# Fitting an antibody to a helical surface of VapC

A surface that mixes hydrophobic and charged side chains poses a double problem: a binder must cover the greasy groups without stripping the polar ones of partners. The bacterial ribonuclease VapC presented such a site to an antibody Fv. No experimental measurements were used, so all structures and binding effects were computational predictions.

Target sequence: MRALLDVNVLIALMDAGHAHHQIAMNWLDKNLSSGWASCPITQNGCIRIMSQPSYPGALPVAHVAERLAEASESVEHEFWPDSISLLDSGVFNWSSMLGHRQVTDIYLLTLALQHQARFVTLDRRITIDSVKGATAEQLIYLHG

Starting antibody: VH: EVKLVESGGDLVKPGGSLKLSCAASGFTIRSYQMSWVRQTPDKRLEWVATIMRIFSFIYYPDSVKGRFTISRDNAKNTLYLQIDSLKSEDTAIYFCARYTSYDGDVYWGQGTSVTVSS VL: DIVMTQSPATLSVTPGDRVSLSCRASQTIDNNLHWYQQKSHESPRLLIKFASTLESGIPSRFSGSGSGSDFTLSINSVEPEDVGVYYCQNVLILPFTFGGGTKLEIK

Structure prediction before any mutation:
Amino acid sequence: MRALLDVNVLIALMDAGHAHHQIAMNWLDKNLSSGWASCPITQNGCIRIMSQPSYPGALPVAHVAERLAEASESVEHEFWPDSISLLDSGVFNWSSMLGHRQVTDIYLLTLALQHQARFVTLDRRITIDSVKGATAEQLIYLHG
Amino acid sequence: EVKLVESGGDLVKPGGSLKLSCAASGFTIRSYQMSWVRQTPDKRLEWVATIMRIFSFIYYPDSVKGRFTISRDNAKNTLYLQIDSLKSEDTAIYFCARYTSYDGDVYWGQGTSVTVSS
Amino acid sequence: DIVMTQSPATLSVTPGDRVSLSCRASQTIDNNLHWYQQKSHESPRLLIKFASTLESGIPSRFSGSGSGSDFTLSINSVEPEDVGVYYCQNVLILPFTFGGGTKLEIK
Repeated sequence: MRALLDVNVLIALMDAGHAHHQIAMNWLDKNLSSGWASCPITQNGCIRIMSQPSYPGALPVAHVAERLAEASESVEHEFWPDSISLLDSGVFNWSSMLGHRQVTDIYLLTLALQHQARFVTLDRRITIDSVKGATAEQLIYLHG
Repeated sequence: EVKLVESGGDLVKPGGSLKLSCAASGFTIRSYQMSWVRQTPDKRLEWVATIMRIFSFIYYPDSVKGRFTISRDNAKNTLYLQIDSLKSEDTAIYFCARYTSYDGDVYWGQGTSVTVSS
Repeated sequence: DIVMTQSPATLSVTPGDRVSLSCRASQTIDNNLHWYQQKSHESPRLLIKFASTLESGIPSRFSGSGSGSDFTLSINSVEPEDVGVYYCQNVLILPFTFGGGTKLEIK
């Protein structure tokens, strides 16, 4: 299954000083033949966060964008446009959400399900039960 | 047949610079994790640079960071190591190596000799 | 950095002997350890990958064992062509550090 990489995974891959850099790189290298994906939210999030003045070793916006574009030119990468409304009834289990911090992750997991793919994240706060029809194989936590 | 052939080793003075090359055949260099490993005269092996196939990420140990630059030319299927501000402790045989993380295979070239003499 | 410590530094043997070479990591690396043989004037040759997996084309008299931080390379009947230096390598976390080597020689 192709892997939609969460914003936090993309950041970990893009920054050699990141605490989870080698774990993310090792995972993607082992799974590269299955392919990976990005979408407008993950691209925007990666570029915006890594260019913030408060980010350790922050880079200019154009530099982050250029590096991410270069990575996305590989045959293993797919771009997925946004195709899901969070307001669409029957897709999300809003009663199982614990807080505002999971809203983007739930969207991304749903986008991955639409592509019959898996969502890869460093965030353990999202559960498979948040999205109807998700299976355990479709949500990958890096870190165990 | 996988082959790695290093070249560009020389006798150089401290403070100088040198560029090593590794010509790869039998595989596409862009598709693999590529490394430089050196062997000093006392037979110690030291990993000194890696370039990943993913995101073209580059790693150095602290002992060489800022002086060593790994790069690749995918059109020429060639790996490079630029060594600046050469020190006597950089005297070594330099090997390029191809590493595959999923099955652990490692292929080595024959090496190229660098001597730094004051 | 993970420090790899090999012992003994030199091992003198008679052909046919069973020998064991030790490698210790300064922290756990699970099974992420490779073993190499280097003969005089040659590049290193991969023998064992991931602590215990024999590389293709390597004689079955070589075997590897251990996990975590303590690892052993065994040769169950040493042959004259086994003379050389043996290295272990951490392959868990960069830098992929090597041990100092064990020299195997014939008495």

HC and LC mark the antibody's heavy and light chains, and residues without a chain label belong to the target. Numbering is sequential along each chain and follows no antibody convention. Each mutant was compared with the parent sequence, the best design at that point.

## The polar contacts

The first mutant combined HC Tyr102Glu in CDR-H3 with LC Asn32Asp in CDR-L1. The tyrosine had rested against Lys30, while the asparagine had no stable target contact. With these changes, the antibody was predicted to bind better, and both were kept. HC Glu102 retained the Lys30 contact and added hydrogen bonds to Ser33, including its backbone, while LC Asp32 formed a salt bridge with Lys30. Carboxylates plausibly suited this lysine and its neighbouring hydrogen-bond donors, although neither change could be credited alone.

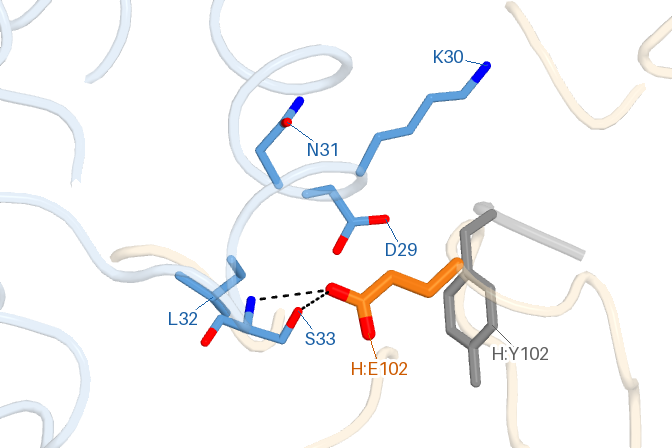
HC Tyr102Glu beside target Lys30 and Ser33, with the old side chain gray, the new one orange and target residues blue. Dashes in these pictures mark polar contacts in a single prediction; the text follows the consensus of the predictions, so the two can differ.

HC Tyr59Leu replaced a CDR-H2 tyrosine that both lay against His21 and hydrogen-bonded to it. Against VapC, this mutant was predicted to perform far worse than the parent sequence. No reliable bound arrangement emerged, but leucine's lack of both ring and hydroxyl offered a likely explanation.

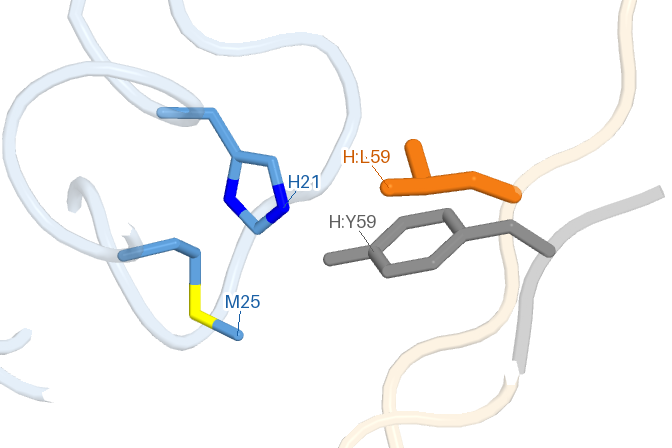
HC Tyr59Leu near target His21 and Met25.

HC Ser101Tyr was paired with LC Leu94Asp in CDR-L3. The serine had hydrogen-bonded to Asp29 and touched Lys30, and the leucine had grazed Gln22. In this mutant, predicted recognition was far poorer than in the parent sequence. The complex could not be modelled with confidence. Crowding by the tyrosine or an unsatisfied charge on the aspartate might have been responsible.

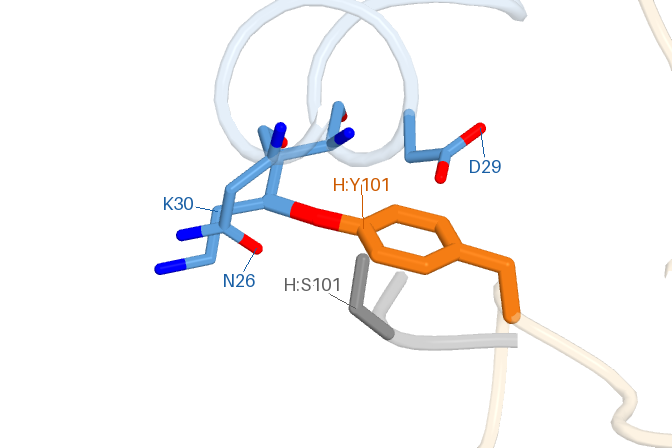
HC Ser101Tyr with target Asn26, Asp29 and Lys30.

HC Arg53Phe came with LC Leu94Phe. The CDR-H2 arginine had held Asp29 through a salt bridge and a backbone hydrogen bond while leaning on Leu32; the leucine had only brushed Gln22. The computed verdict was that binding went down. HC Phe53 kept only the Leu32 contact, LC Phe94 met Gln22 through packing and a backbone hydrogen bond, and HC Met52 reached Asp29. The lost arginine bonds probably outweighed these gains.

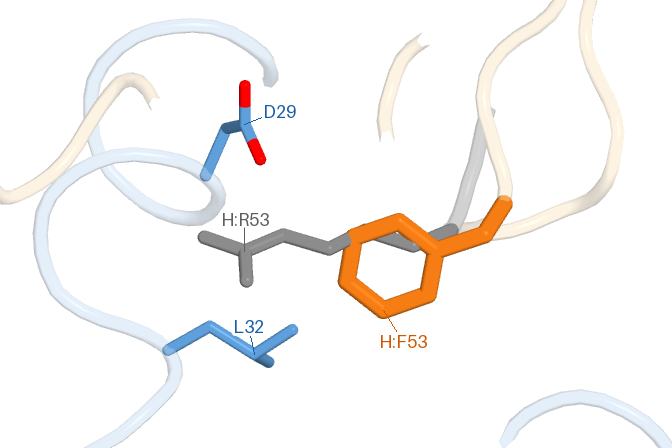
HC Arg53Phe beside target Asp29 and Leu32.

LC Asp32Phe and LC Leu94Ile replaced the salt-bridge partner of Lys30 and the leucine skimming Gln22. The pair was predicted to be roughly a wash, and the parent sequence stood. LC Phe32 scarcely reached Lys30, whereas LC Ile94 settled against Gln22. Either the closer packing offset the lost bridge, or that bridge had contributed little.

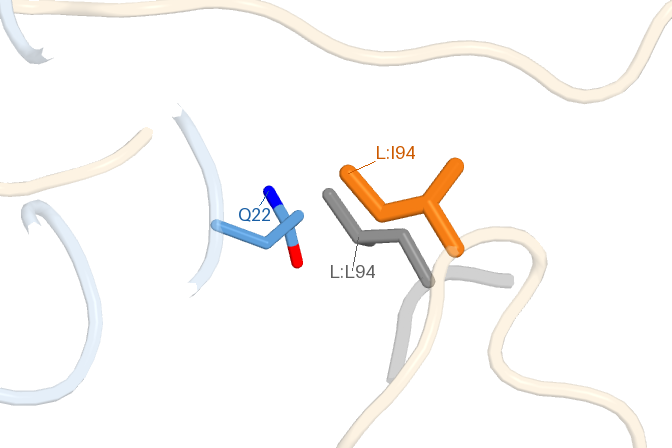
LC Leu94Ile next to target Gln22.

## The hydrophobic patch and its margin

HC Arg53Met and HC Ile54Pro altered the arginine bonded to Asp29 and an isoleucine nestled among Met25, Leu28, Asp29 and Leu32. With both changes made, the antibody was expected to bind worse. HC Met53 merely grazed Leu32, and HC Pro54 touched Leu28, Leu32 and Trp36. HC Met52 and HC Phe55 gained contacts, but HC Phe57 lost its packing with Met25, as did HC Tyr59 with His21. Both the missing charge and proline's constraint on the loop were plausible causes.

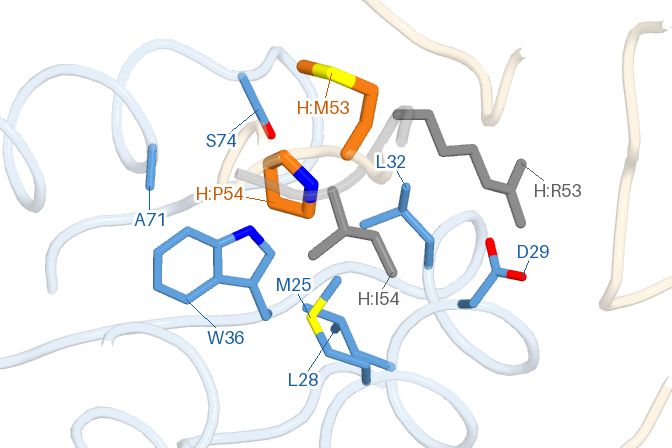
HC Ile54Pro and HC Arg53Met with target Met25, Leu28, Asp29, Leu32 and Trp36.

HC Arg30Ser shortened a CDR-H1 side chain that just reached Ser74. This mutant was predicted to perform about on par with the parent sequence and was not adopted. The serine made no lasting target contact, while HC Met52 picked up Asp29. The arginine's glancing touch was apparently dispensable.

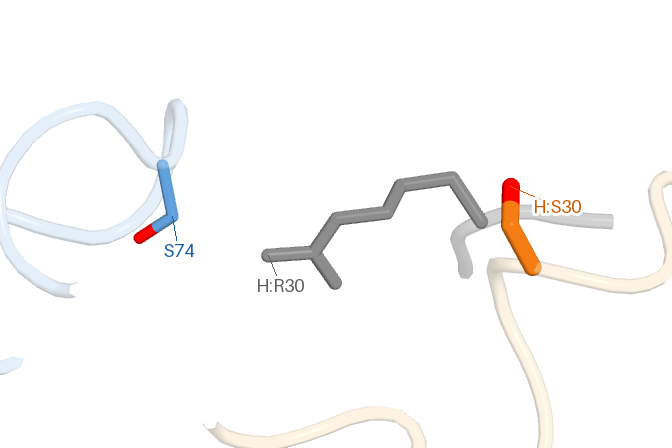
HC Arg30Ser near target Ser74.

HC Phe55Tyr and HC Tyr59Trp enlarged two aromatic residues, the first seated against Leu13, Met14, Trp36 and Ala71, the second against His21. Modelled recognition was far poorer than in the parent sequence, and no trustworthy placement was found. A hydroxyl may have been costly to bury among nonpolar groups, or the indole may have been too large beside His21.

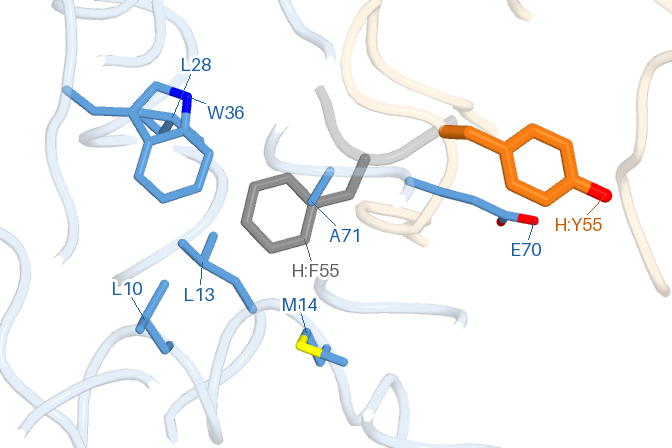
HC Phe55Tyr among target Leu13, Met14, Trp36 and Ala71.

## Along the helix from His21 to Ser33

HC Phe57Thr removed a ring that touched Leu13, Met14, Ala16, His21 and Met25. Alongside it, HC Ser101Ala removed the hydroxyl bonded to Asp29 from a residue lying against Lys30. The computed call was that binding went up, and both changes entered the parent sequence. HC Thr57 touched only Met25, and HC Ala101 fitted against Asp29 and Lys30. HC Met52 gained Asp29, while HC Phe55 lost Trp36. The contacts did not readily explain the gain, though smaller side chains may have let the loops sit more comfortably.

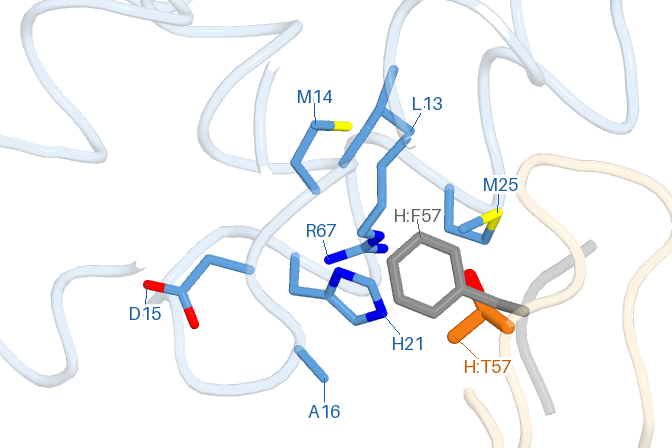
HC Phe57Thr with target Leu13, Met14, Ala16, His21 and Met25.

HC Ile54Leu moved a branch in the side chain touching Met25, Leu28, Asp29 and Leu32. It was predicted to be a large setback. Leucine reached the same residues, but the hydrogen bonds from HC Arg53 to the Asp29 backbone and from HC Glu102 to the Ser33 backbone disappeared. Isoleucine's exact shape probably helped align these polar contacts.

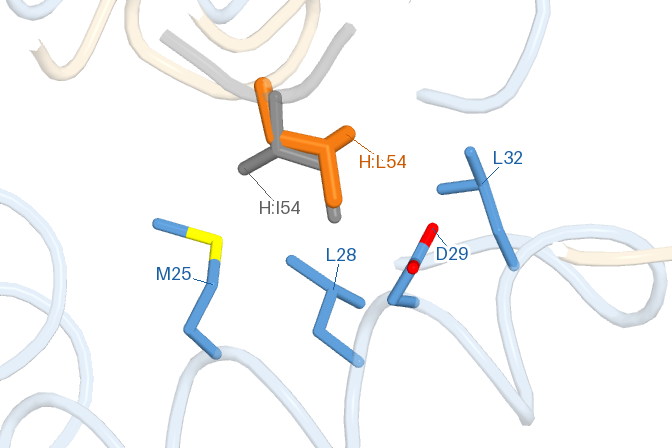
HC Ile54Leu among target Met25, Leu28, Asp29 and Leu32.

HC Ala101Ser restored serine where alanine had met Asp29 and Lys30, and LC Leu92Asn replaced a CDR-L3 leucine in faint contact with Asn26. With this pair, the antibody was expected to bind far worse. Neither new residue engaged the target steadily, and HC Glu102 lost its Lys30 packing and a hydrogen bond to Ser33. CDR-H3 seemed to have loosened, though either change could have caused this.

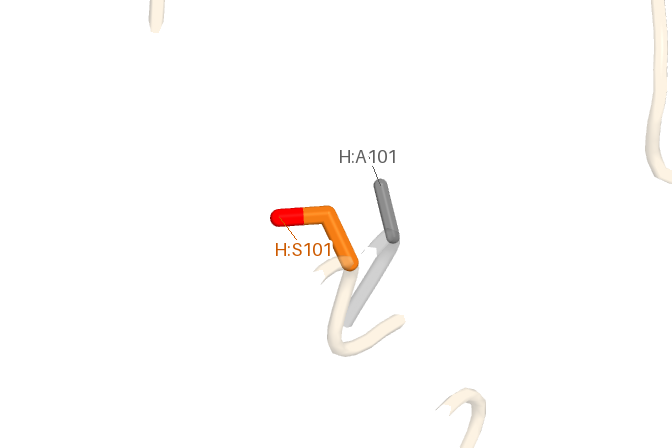
HC Ala101Ser, with the old antibody superimposed on the new pose and no target residue close enough to draw.

HC Thr100Asn altered a CDR-H3 residue with no persistent target contact. Against VapC, the mutant was predicted to perform better than the parent sequence, which it replaced. The asparagine also lacked a steady target partner, although LC Leu94 now rested on Gln22. Direct contacts at the changed position offered no explanation, leaving an effect on loop shape as one possibility.

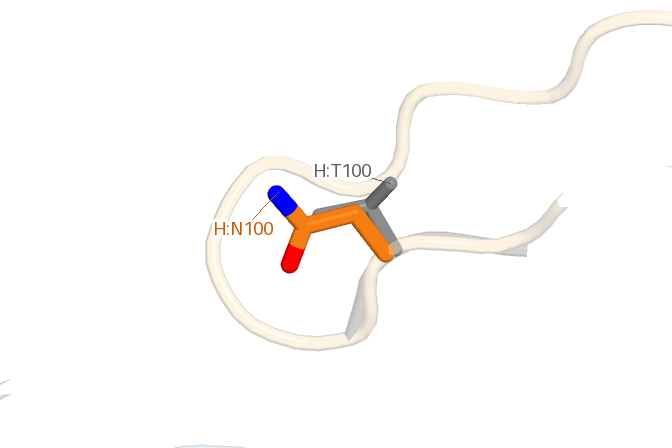
HC Thr100Asn, with no target residue near enough to show.

HC Arg53Trp and LC Asp32Val replaced the salt-bridge partners of Asp29 and Lys30, respectively. Predicted recognition was far poorer than in the parent sequence. HC Trp53 only skimmed Asp29 and Leu32, and LC Val32 found no stable partner. The antibody shifted, gaining contacts with Leu10, Leu28 and Glu70, while HC Met52 left Met25 and Asp29 and HC Ala101 left Asp29. One or both charge pairs had probably helped fix its position.

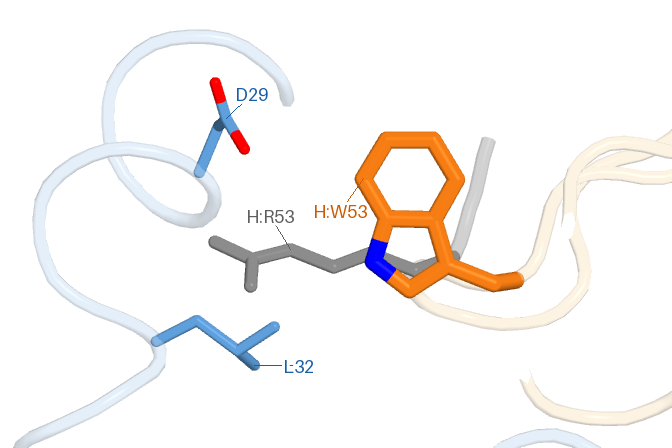
HC Arg53Trp beside target Asp29 and Leu32.

HC Thr57Val was combined with LC Leu92Tyr. The threonine had touched Met25, and the leucine's backbone had by now formed a hydrogen bond to Asn26. The computed verdict was that binding fell. HC Val57 touched His21 as well as Met25, LC Tyr92 kept the backbone bond, and packing against Gln22 passed from LC Leu94 to LC Ile93. These contacts left the decline unexplained.

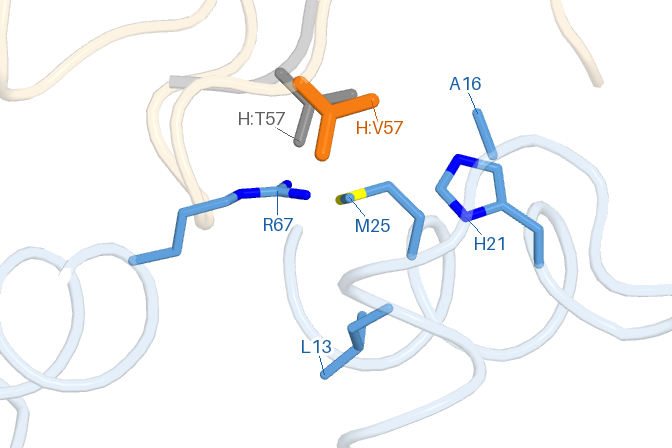
HC Thr57Val near target His21 and Met25.

## The whole interface

The best design carried HC Phe57Thr, HC Thr100Asn, HC Ser101Ala, HC Tyr102Glu and LC Asn32Asp. It was predicted to bind far better than the starting antibody, with a confidently modelled interface.

Final sequence: VH: EVKLVESGGDLVKPGGSLKLSCAASGFTIRSYQMSWVRQTPDKRLEWVATIMRIFSTIYYPDSVKGRFTISRDNAKNTLYLQIDSLKSEDTAIYFCARYNAEDGDVYWGQGTSVTVSS VL: DIVMTQSPATLSVTPGDRVSLSCRASQTIDNDLHWYQQKSHESPRLLIKFASTLESGIPSRFSGSGSGSDFTLSINSVEPEDVGVYYCQNVLILPFTFGGGTKLEIK

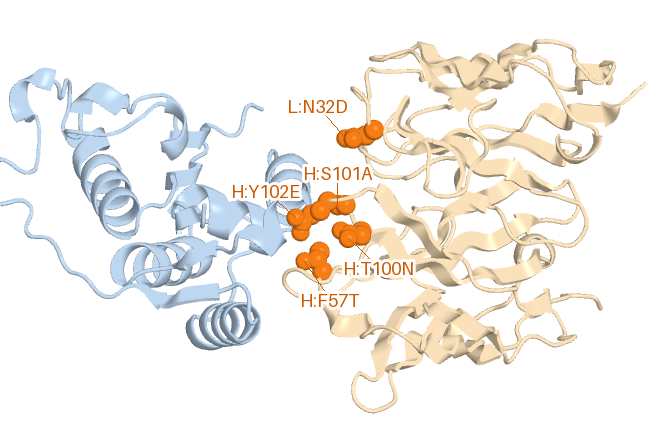
The final complex, with the target pale blue, the antibody pale orange and side chains that differ from the start as orange spheres.

The predictions favored a hydrophobic CDR-H2 core, with HC Ile54 against Met25, Leu28 and Leu32 and HC Phe55 against Leu13, Met14, Trp36 and Ala71. Polar partners flanked it: HC Arg53 for Asp29, HC Tyr59 for His21 and HC Glu102 for Ser33. LC Asp32 complemented Lys30 but appeared replaceable in one pairing. Compact HC Thr57 and HC Ala101 were favored together, and HC Asn100 on its own.

The clearest changes to avoid were leucine at HC position 54 or 59. Mutants that made HC position 53 hydrophobic, enlarged HC positions 55 and 59, or put tyrosine at HC position 101 were also disfavored, though each carried paired changes. Overall, the predictions rewarded precise shape and matched polar groups over added bulk.